# Minibinder design against alkyl hydroperoxide reductase C

The target is bacterial alkyl hydroperoxide reductase C.

Target sequence: MPSGTAAPPFRMLAADAAVMPPGSRFPPEDWMSLDDQRGSPVVLVFYPADFTPVCGEELAIFNEVLPELERHGAKVFGISVDSAWCHRAFAQDRHLRFPLLADFHPKGEVSRRYRSYREQDGLAERSLFVLDRDGKVFWSYVSPIDVNPGVDGVLDALERLDDEQSADSSDAPSRSGDTAHGEPRP

Starting binder: QRERDDYEKKSEAMIEFAEVTEDDPDPAMRSMAAYELAQLELLARSDGPYDTPSVREYLRRRRR

Predicted complex (target, then binder):
């Protein structure tokens, strides 16, 4: 998706590694809305399926560097077409410390809006998005489905996002009435 | 072997989803449970990695 585009809104059931009573249905408060994340950078990690080798390795890297991502203020979410039940089991098995979102019903609806749905097999692409604090796409990448993209692109994007915000607030002269502070005309 | 463990764990989650959801009051949820069950049965019969102890037990229970 082009940089600067408003990220498509969504609301998906979120699952994490937290223990739930056996046989429980997911309660309504476990839904995650993208709009509720405004004010923070958002990292979206689309992946084909729970419990597959490349997906497990990719999410493990994000799990390992999660403190660094959070130092940038970022919220991290994995997304696949698997159900929230499958997501919970996967997050528990892999000790993930960030939630997984279920693009399950309607299947792939959100993945399609992010140009990340594979019509040929009904799975999500392996793609990455960094959204800025206003919910606009800052950076995105689509990896070949069998290639772990790692986390370096996301970290680089978050660093660039921080630099742009620092430059806007700290290095630029203030425009509010301070140009009157400027040079007298001869 | 790690791959076999993963398929067993995923199979268990798929079975739990199907069993919890097949009687869901929402028809859309029931349809998704039926879809998941059909996929599980197809994959298990393909002589692939989903021929797991949990899936074998599940299919045995559903006979009759």
């Amino acid at each position: 998706m082009p940089s600067g585009t408003a990220a498509p809104p969504f609301r998906m059931l979120a699952a994490d590694a937290a223990v739930m009573p056996p046989g429980s249905r997911f309660p309504p408060e476990d839904w995650m809305s993208l709009d509720d994340q405004r004010g923070s950078p958002v990292v979206l990690v689309f992946y084909p399926a729970d419990f597959t080798p490349v997906c497990g390795e990719e999410l493990a890297i994000f799990n390992e560097v999660l403190p660094e991502l959070e130092r940038h203020g970022a919220k991290v979410f994995g997304i696949s077409v698997d159900s929230a039940w499958c997501h919970r089991a996967f997050a528990q098995d892999r000790h993930l410390r960030f939630p997984l979102l279920a693009d399950f019903h309607p299947k792939g609806e959100v993945s399609r809006r992010y140009r990340s749905y594979r019509e040929q097999d009904g799975l999500a692409e392996r793609s990455l998005f960094v959204l800025d604090r206003d919910g606009k796409v800052f950076w995105s990448y689509v990896s070949p489905i069998d290639v772990n993209p790692g986390v370096d692109g996301v970290l680089d994007a978050l660093e660039r996002l921080d630099d742009e915000q620092s430059a806007d607030s700290s290095d630029a002269p203030s425009r509010s009435g301070d140009t009157a502070h400027g040079e007298p005309r001869p | 072997q790690r791959e076999r463990d993963d398929y067993e764990k995923k199979s268990e989650a798929m079975i739990e989803f199907a069993e919890v959801t097949e009687d869901d009051p929402d028809p859309a949820m029931r349809s998704m449970a039926a879809y998941e069950l059909a996929q599980l049965e197809l994959l298990a019969r393909s002589d692939g990695p989903y021929d797991t102890p949990s899936v074998r037990e599940y299919l045995r229970r559903r006979r009759r």

All structures and binding outcomes here are computed predictions, not measurements.

## Helix 2 and the target's aromatic residues

Basically, Ala28Glu with Glu36Gln pushes predicted binding upward, and this design becomes the current lead. On binder helix 2, Ala28 only grazes target His105, whereas Glu28 forms a salt bridge with target Arg11 and lies against Trp31. Neutral Gln36 settles against target Phe104, where Glu36 had no stable partner. Either substitution could contribute.

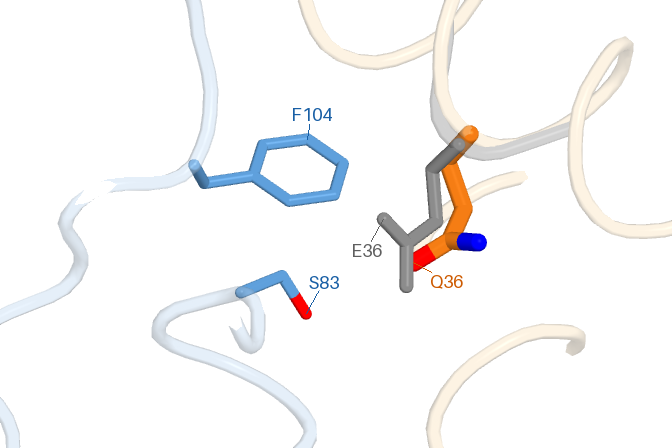
Glu36Gln, with the old binder overlaid on the new pose, the old side chain gray, the new one orange, and target Ser83 and Phe104 blue. Dashes in these pictures mark polar contacts in a single prediction; the description keeps to bonds found in a majority of the models.

For this binder, combining Phe17His, Met32His and Tyr58Phe helps predicted binding, and all three carry forward. On helix 1, His17 keeps phenylalanine's contacts with target Trp85 and Phe104 and adds a hydrogen bond to target Ser83. Binder His32 still meets target Phe104 and His105 but gives up methionine's reach to Leu13 and Trp31. Position 58, on helix 3, stays off the interface.

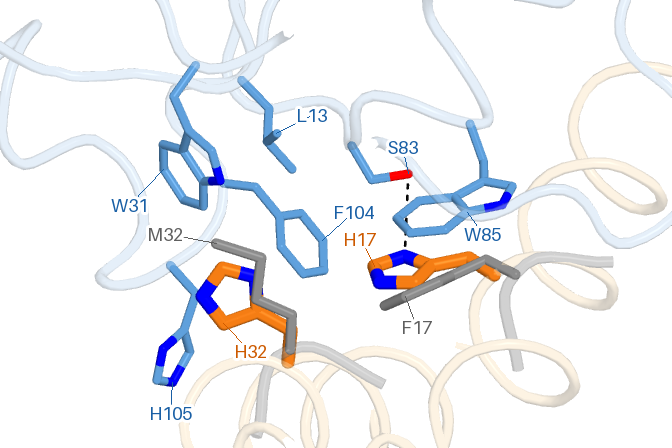
Phe17His and Met32His among target Leu13, Trp31, Ser83, Trp85, Phe104 and His105.

The Asp6Leu and Tyr35His variant shows reduced predicted binding, so the current lead stands. On helix 1, Leu6 still touches target Phe51 but loses aspartate's salt bridge to Arg94, which may outweigh relief from the like charge of target Asp93. On helix 2, His35 meets target Phe104 and His105 as tyrosine does.

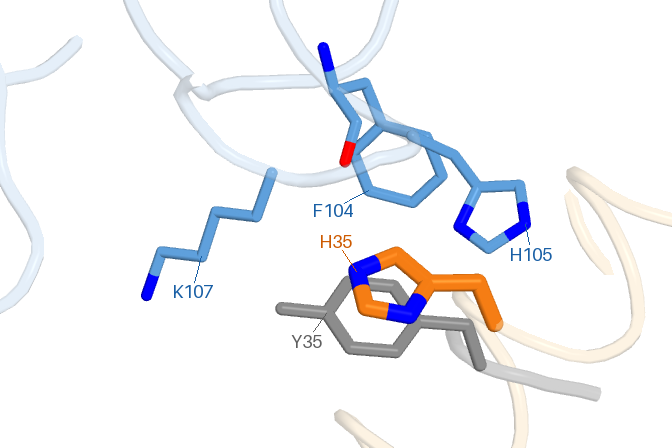
Tyr35His beside target Phe104, His105 and Lys107.

## The end of helix 1 and the adjoining loop

Thr21Ala brings a large improvement in predicted affinity and joins the current lead. Thr21 rests against target Trp85, while the smaller alanine has no lasting target contact. Binder Met29 gains contact with target Leu13, but other contacts go, including the salt bridge from binder Glu16 to target Arg88. The contacts do not explain the gain, though alanine's preference for helices may contribute.

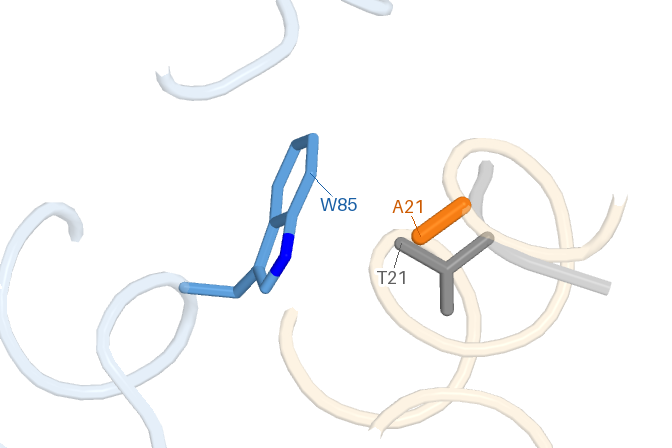
Thr21Ala next to target Trp85.

Basically, Val20Glu with Met29Leu pushes predicted binding downward, and neither is kept. Glu20 gains a hydrogen bond to target Trp85 and a salt bridge to Arg88, but loses valine's contact with target Gly23 and its backbone hydrogen bond to Arg25. On helix 2, Leu29 reaches target Leu13 but no longer Trp31. The new polar contacts apparently do not repay these losses.

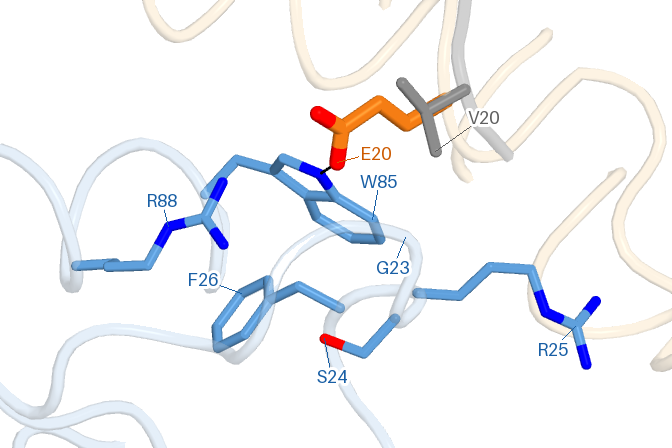
Val20Glu with target Gly23, Arg25, Trp85 and Arg88.

For this binder, combining Asp6Tyr, His17Met and Asp24Trp greatly hinders predicted binding, and the design is dropped. It removes the side chains that bond with target Arg94, Ser83 and Arg25, respectively. No reliable bound arrangement emerges, so the new contacts cannot be interpreted.

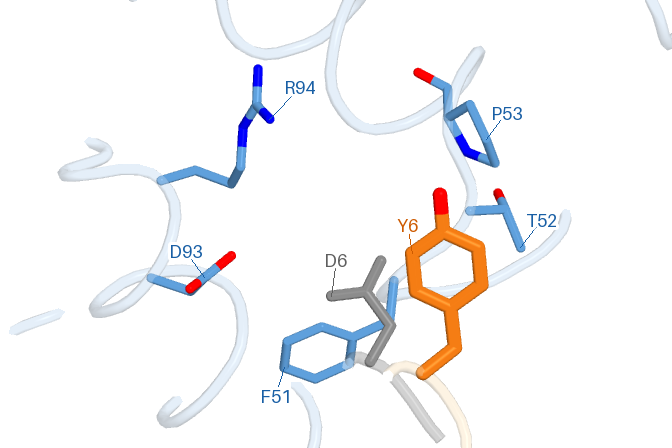
Asp6Tyr with target Phe51, Asp93 and Arg94.

## Helix 3

The Ser54Ala variant shows essentially unchanged predicted binding and is not adopted. Neither side chain holds a contact with the target, which fits the neutral result.

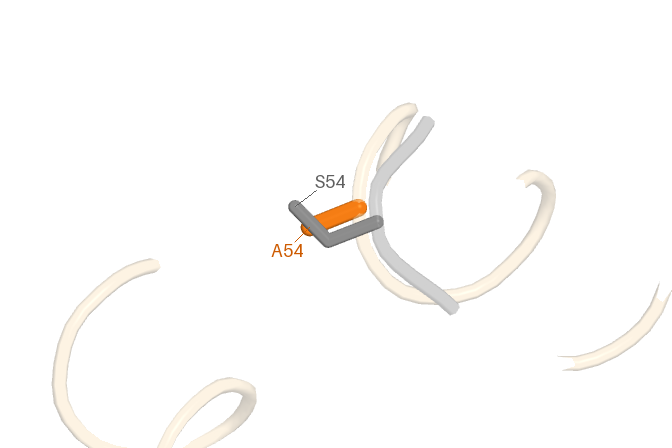
Ser54Ala, with no target residue near enough to draw.

## Charged and polar contacts of helices 1 and 2

Glu28Ala brings a steep decline in predicted affinity from the current lead, so glutamate stays. Alanine loses both the salt bridge to target Arg11 and the contact with Trp31. This reversal isolates Glu28 as an important contributor.

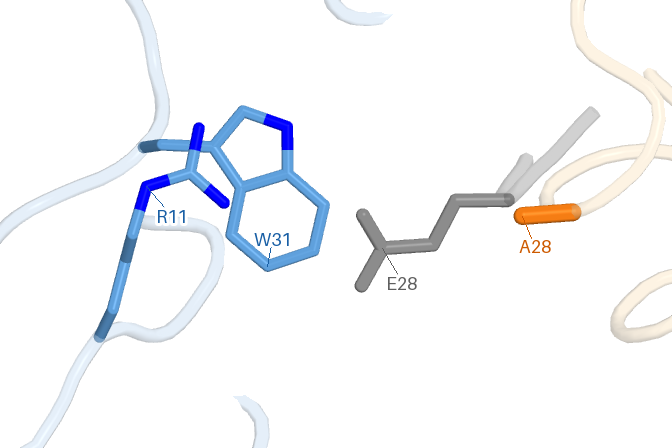
Glu28Ala facing target Arg11 and Trp31.

Basically, Val20Glu with Tyr35Ala pushes predicted binding far downward, and both are discarded. Glu20 again hydrogen-bonds to target Trp85 while letting go of Gly23 and Arg25. As in the other Glu20 design, binder Asp23 loses its salt bridge to target Arg25. Ala35 still touches target Phe104 and His105, but a methyl group probably covers them less well than a ring.

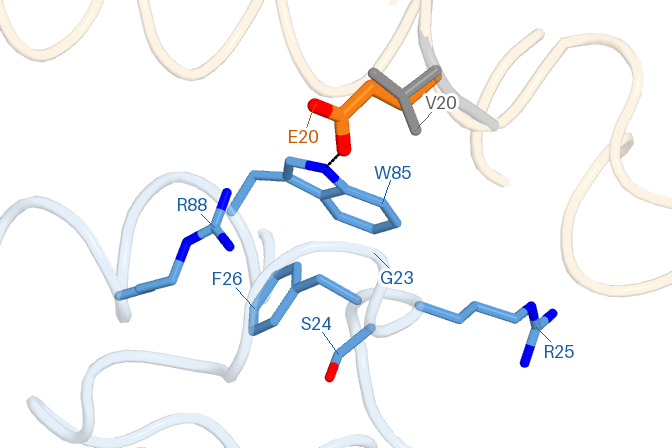
Val20Glu near target Gly23, Arg25, Trp85 and Arg88.

For this binder, combining Arg2Lys, His17Ile and Asp24Phe greatly hinders predicted binding, and none is retained. Lys2, early in helix 1, lacks arginine's salt bridge to target Asp93. Ile17 leaves target Ser83 and Phe104, lying against Pro27 and Trp85. In the binder loop, Phe24 trades a salt bridge with target Arg25 for contacts with Phe26, Pro27 and Trp85. Added hydrophobic contact seems a poor replacement for these polar pairings.

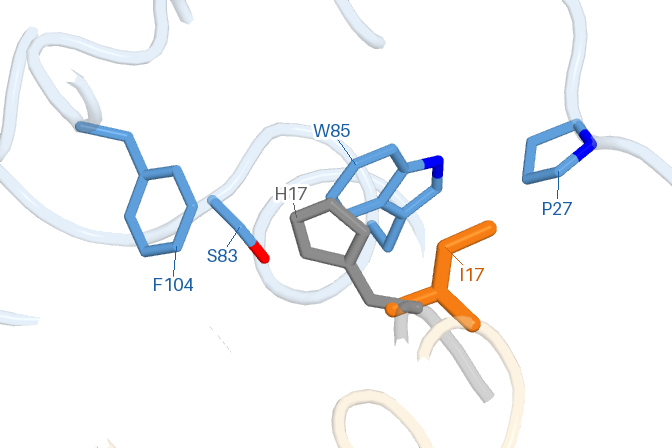
His17Ile with target Pro27, Ser83, Trp85 and Phe104.

The Lys9Leu and Glu28Asp variant shows reduced predicted binding and is set aside. On helix 1, Leu9 stays against target Phe51 but loses lysine's salt bridge to Asp93. Asp28 keeps the negative charge but, being one carbon shorter, makes no bridge to target Arg11 and only brushes Trp31. Either loss could account for the decline.

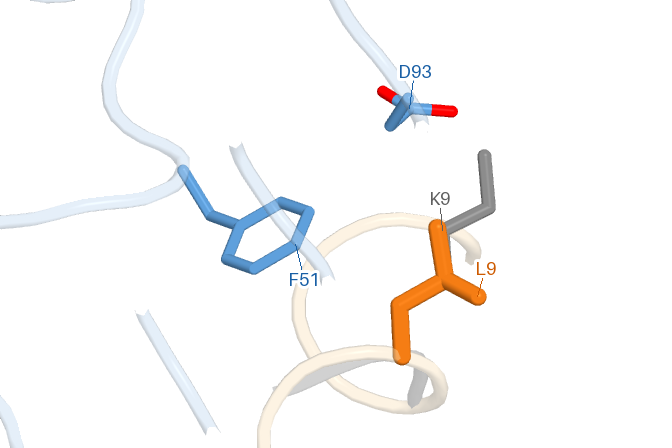
Lys9Leu beside target Phe51 and Asp93.

Glu28His brings a large decline in predicted affinity, leaving the current lead in place. Histidine preserves the contact with target Trp31 but not the salt bridge to Arg11. Together with the alanine result and the milder decline of the aspartate design, this suggests that position 28 needs negative charge, ideally with glutamate's reach.

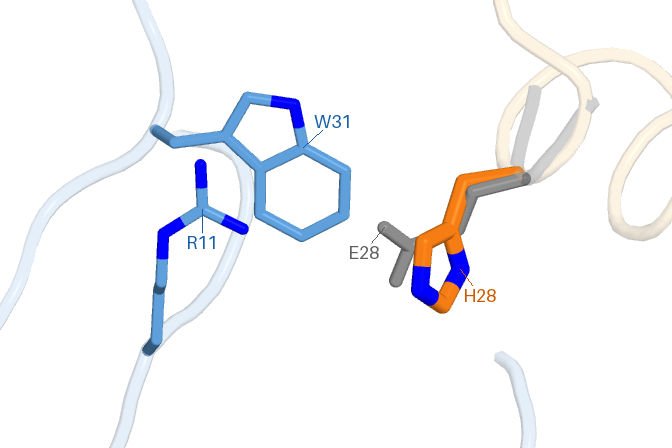
Glu28His facing target Arg11 and Trp31.

## Helix 1 opposite target Ser83 and Trp85

Basically, His17Glu with Ser31His pushes predicted binding sharply downward, and neither carries forward. Glu17 remains against target Trp85 but leaves Ser83 and Phe104, hydrogen-bonding to the backbone of target Cys86 instead. Position 31, on helix 2, only skims target His105 with either side chain, while binder His32 loses its contact with that residue.

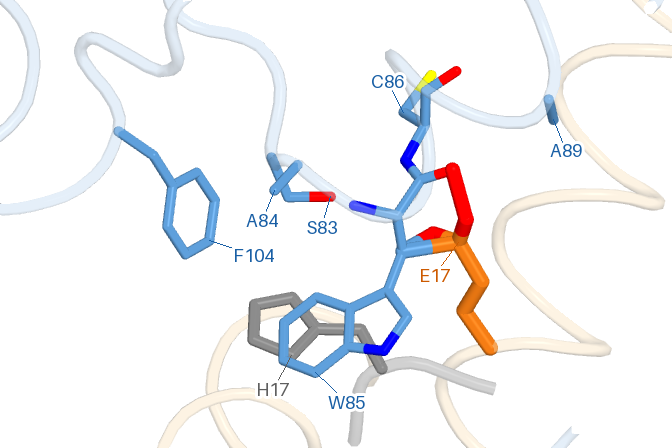
His17Glu with target Ser83, Trp85, Cys86 and Phe104.

For this binder, His17Gln with Val20Leu hinders predicted binding, so the current lead holds. Gln17 keeps the hydrogen bond to target Ser83 and the contacts with Trp85 and Phe104. Leu20 likewise keeps valine's contacts with target Gly23, Arg25 and Trp85. The contacts leave this decline unexplained.

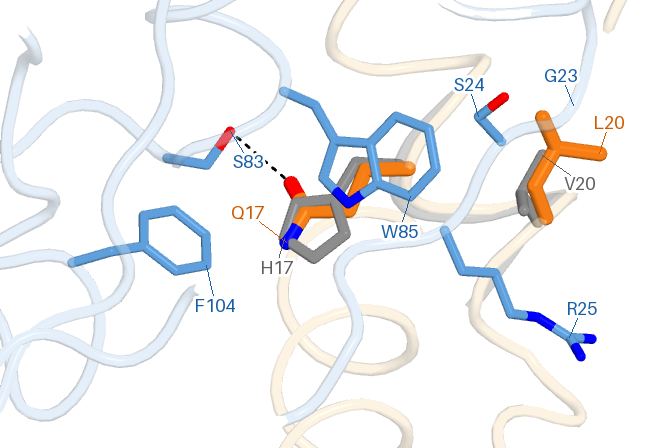
His17Gln and Val20Leu among target Gly23, Arg25, Ser83, Trp85 and Phe104.

The Asp6Phe, His17Tyr and Glu28Trp variant shows greatly reduced predicted binding and is dropped. Bulky aromatics replace the partners of target Arg94, Ser83 and Arg11. The binder's placement is too uncertain to say what the new side chains touch.

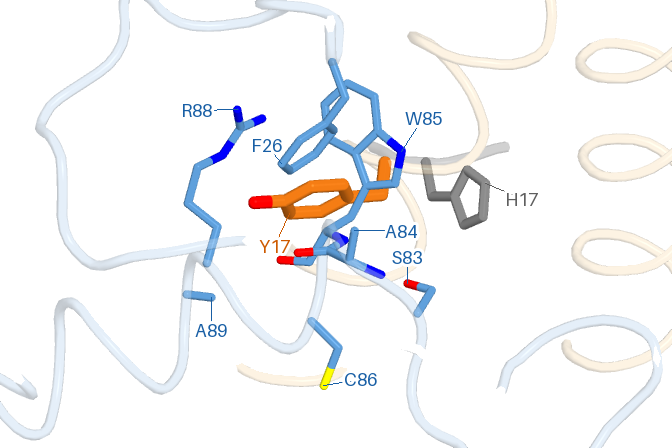
His17Tyr, with the variant overlaid on the earlier design's pose, near target Phe26, Ser83, Trp85 and Arg88.

His17Phe brings a large decline in predicted affinity from the current lead, so histidine stays. Phenylalanine fits against target Ser83, Trp85 and Phe104 but cannot form histidine's hydrogen bond to Ser83. A regained salt bridge from binder Glu16 to target Arg88 does not compensate. This reversal isolates His17 and suggests that its smaller, polar ring suits the site better.

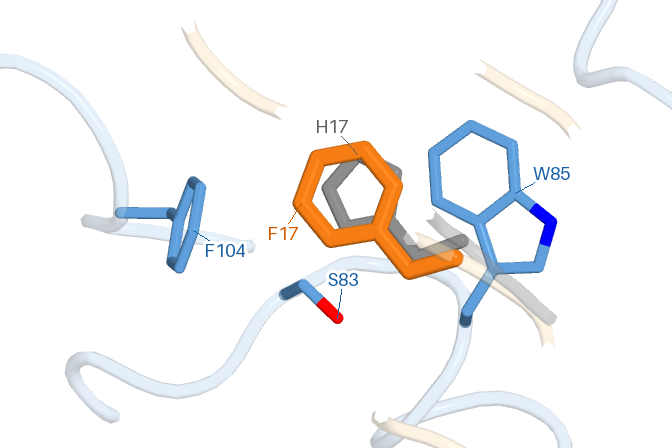
His17Phe beside target Ser83, Trp85 and Phe104.

Basically, His17Pro pushes predicted binding downward and is not kept. Proline, which tends to distort helices, retains contact with target Trp85 but loses Ser83 and Phe104. Other contacts shift, with binder Ala18 and His32 now touching target Trp85. Proline costs less than phenylalanine although both lack the hydrogen bond, so that bond alone cannot explain the preferences here.

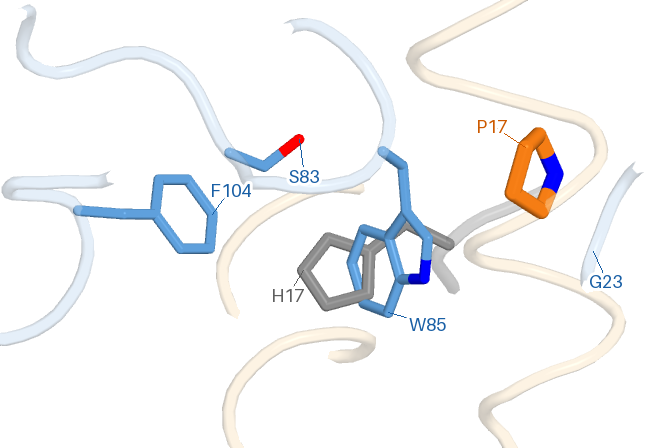
His17Pro with target Gly23, Ser83, Trp85 and Phe104.

## The whole interface

The best design overall is the lead established by Thr21Ala, which also carries Phe17His, Ala28Glu, Met32His, Glu36Gln and Tyr58Phe. It is predicted to bind far better than the starting binder, and its interface is modelled with confidence.

Final binder: QRERDDYEKKSEAMIEHAEVAEDDPDPEMRSHAAYQLAQLELLARSDGPYDTPSVREFLRRRRR

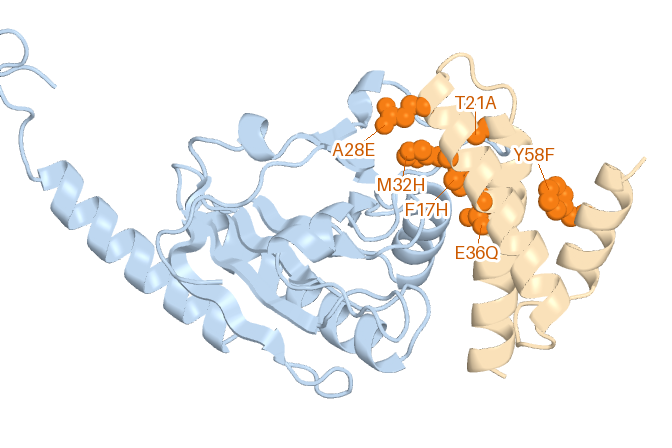
The final complex, with the target pale blue, the binder pale orange, and side chains that differ from the start as orange spheres.

The predictions most clearly favor three binder residues, each supported by a single substitution: glutamate at 28 to reach target Arg11 and Trp31, histidine at 17 to hydrogen-bond with target Ser83 beside Trp85 and Phe104, and alanine over threonine at 21.

Combined substitutions give less direct support for keeping binder Val20 against target Gly23 and Trp85, Met29 against target Leu13 and Trp31, and Tyr35 against target Phe104 and His105. They also favor complementary charges: binder Arg2 and Lys9 for target Asp93, Asp6 for target Arg94, and Asp24 for target Arg25. Binder Lys10 and Asp23 pair with target Asp82 and Arg25, respectively, but are never varied, while binder His32 and Gln36 meet target Phe104 but are never tested alone.

The predictions disfavor shortening or neutralizing binder Glu28, replacing His17, and designs that put glutamate at 20 or exchange salt bridges for hydrophobic bulk.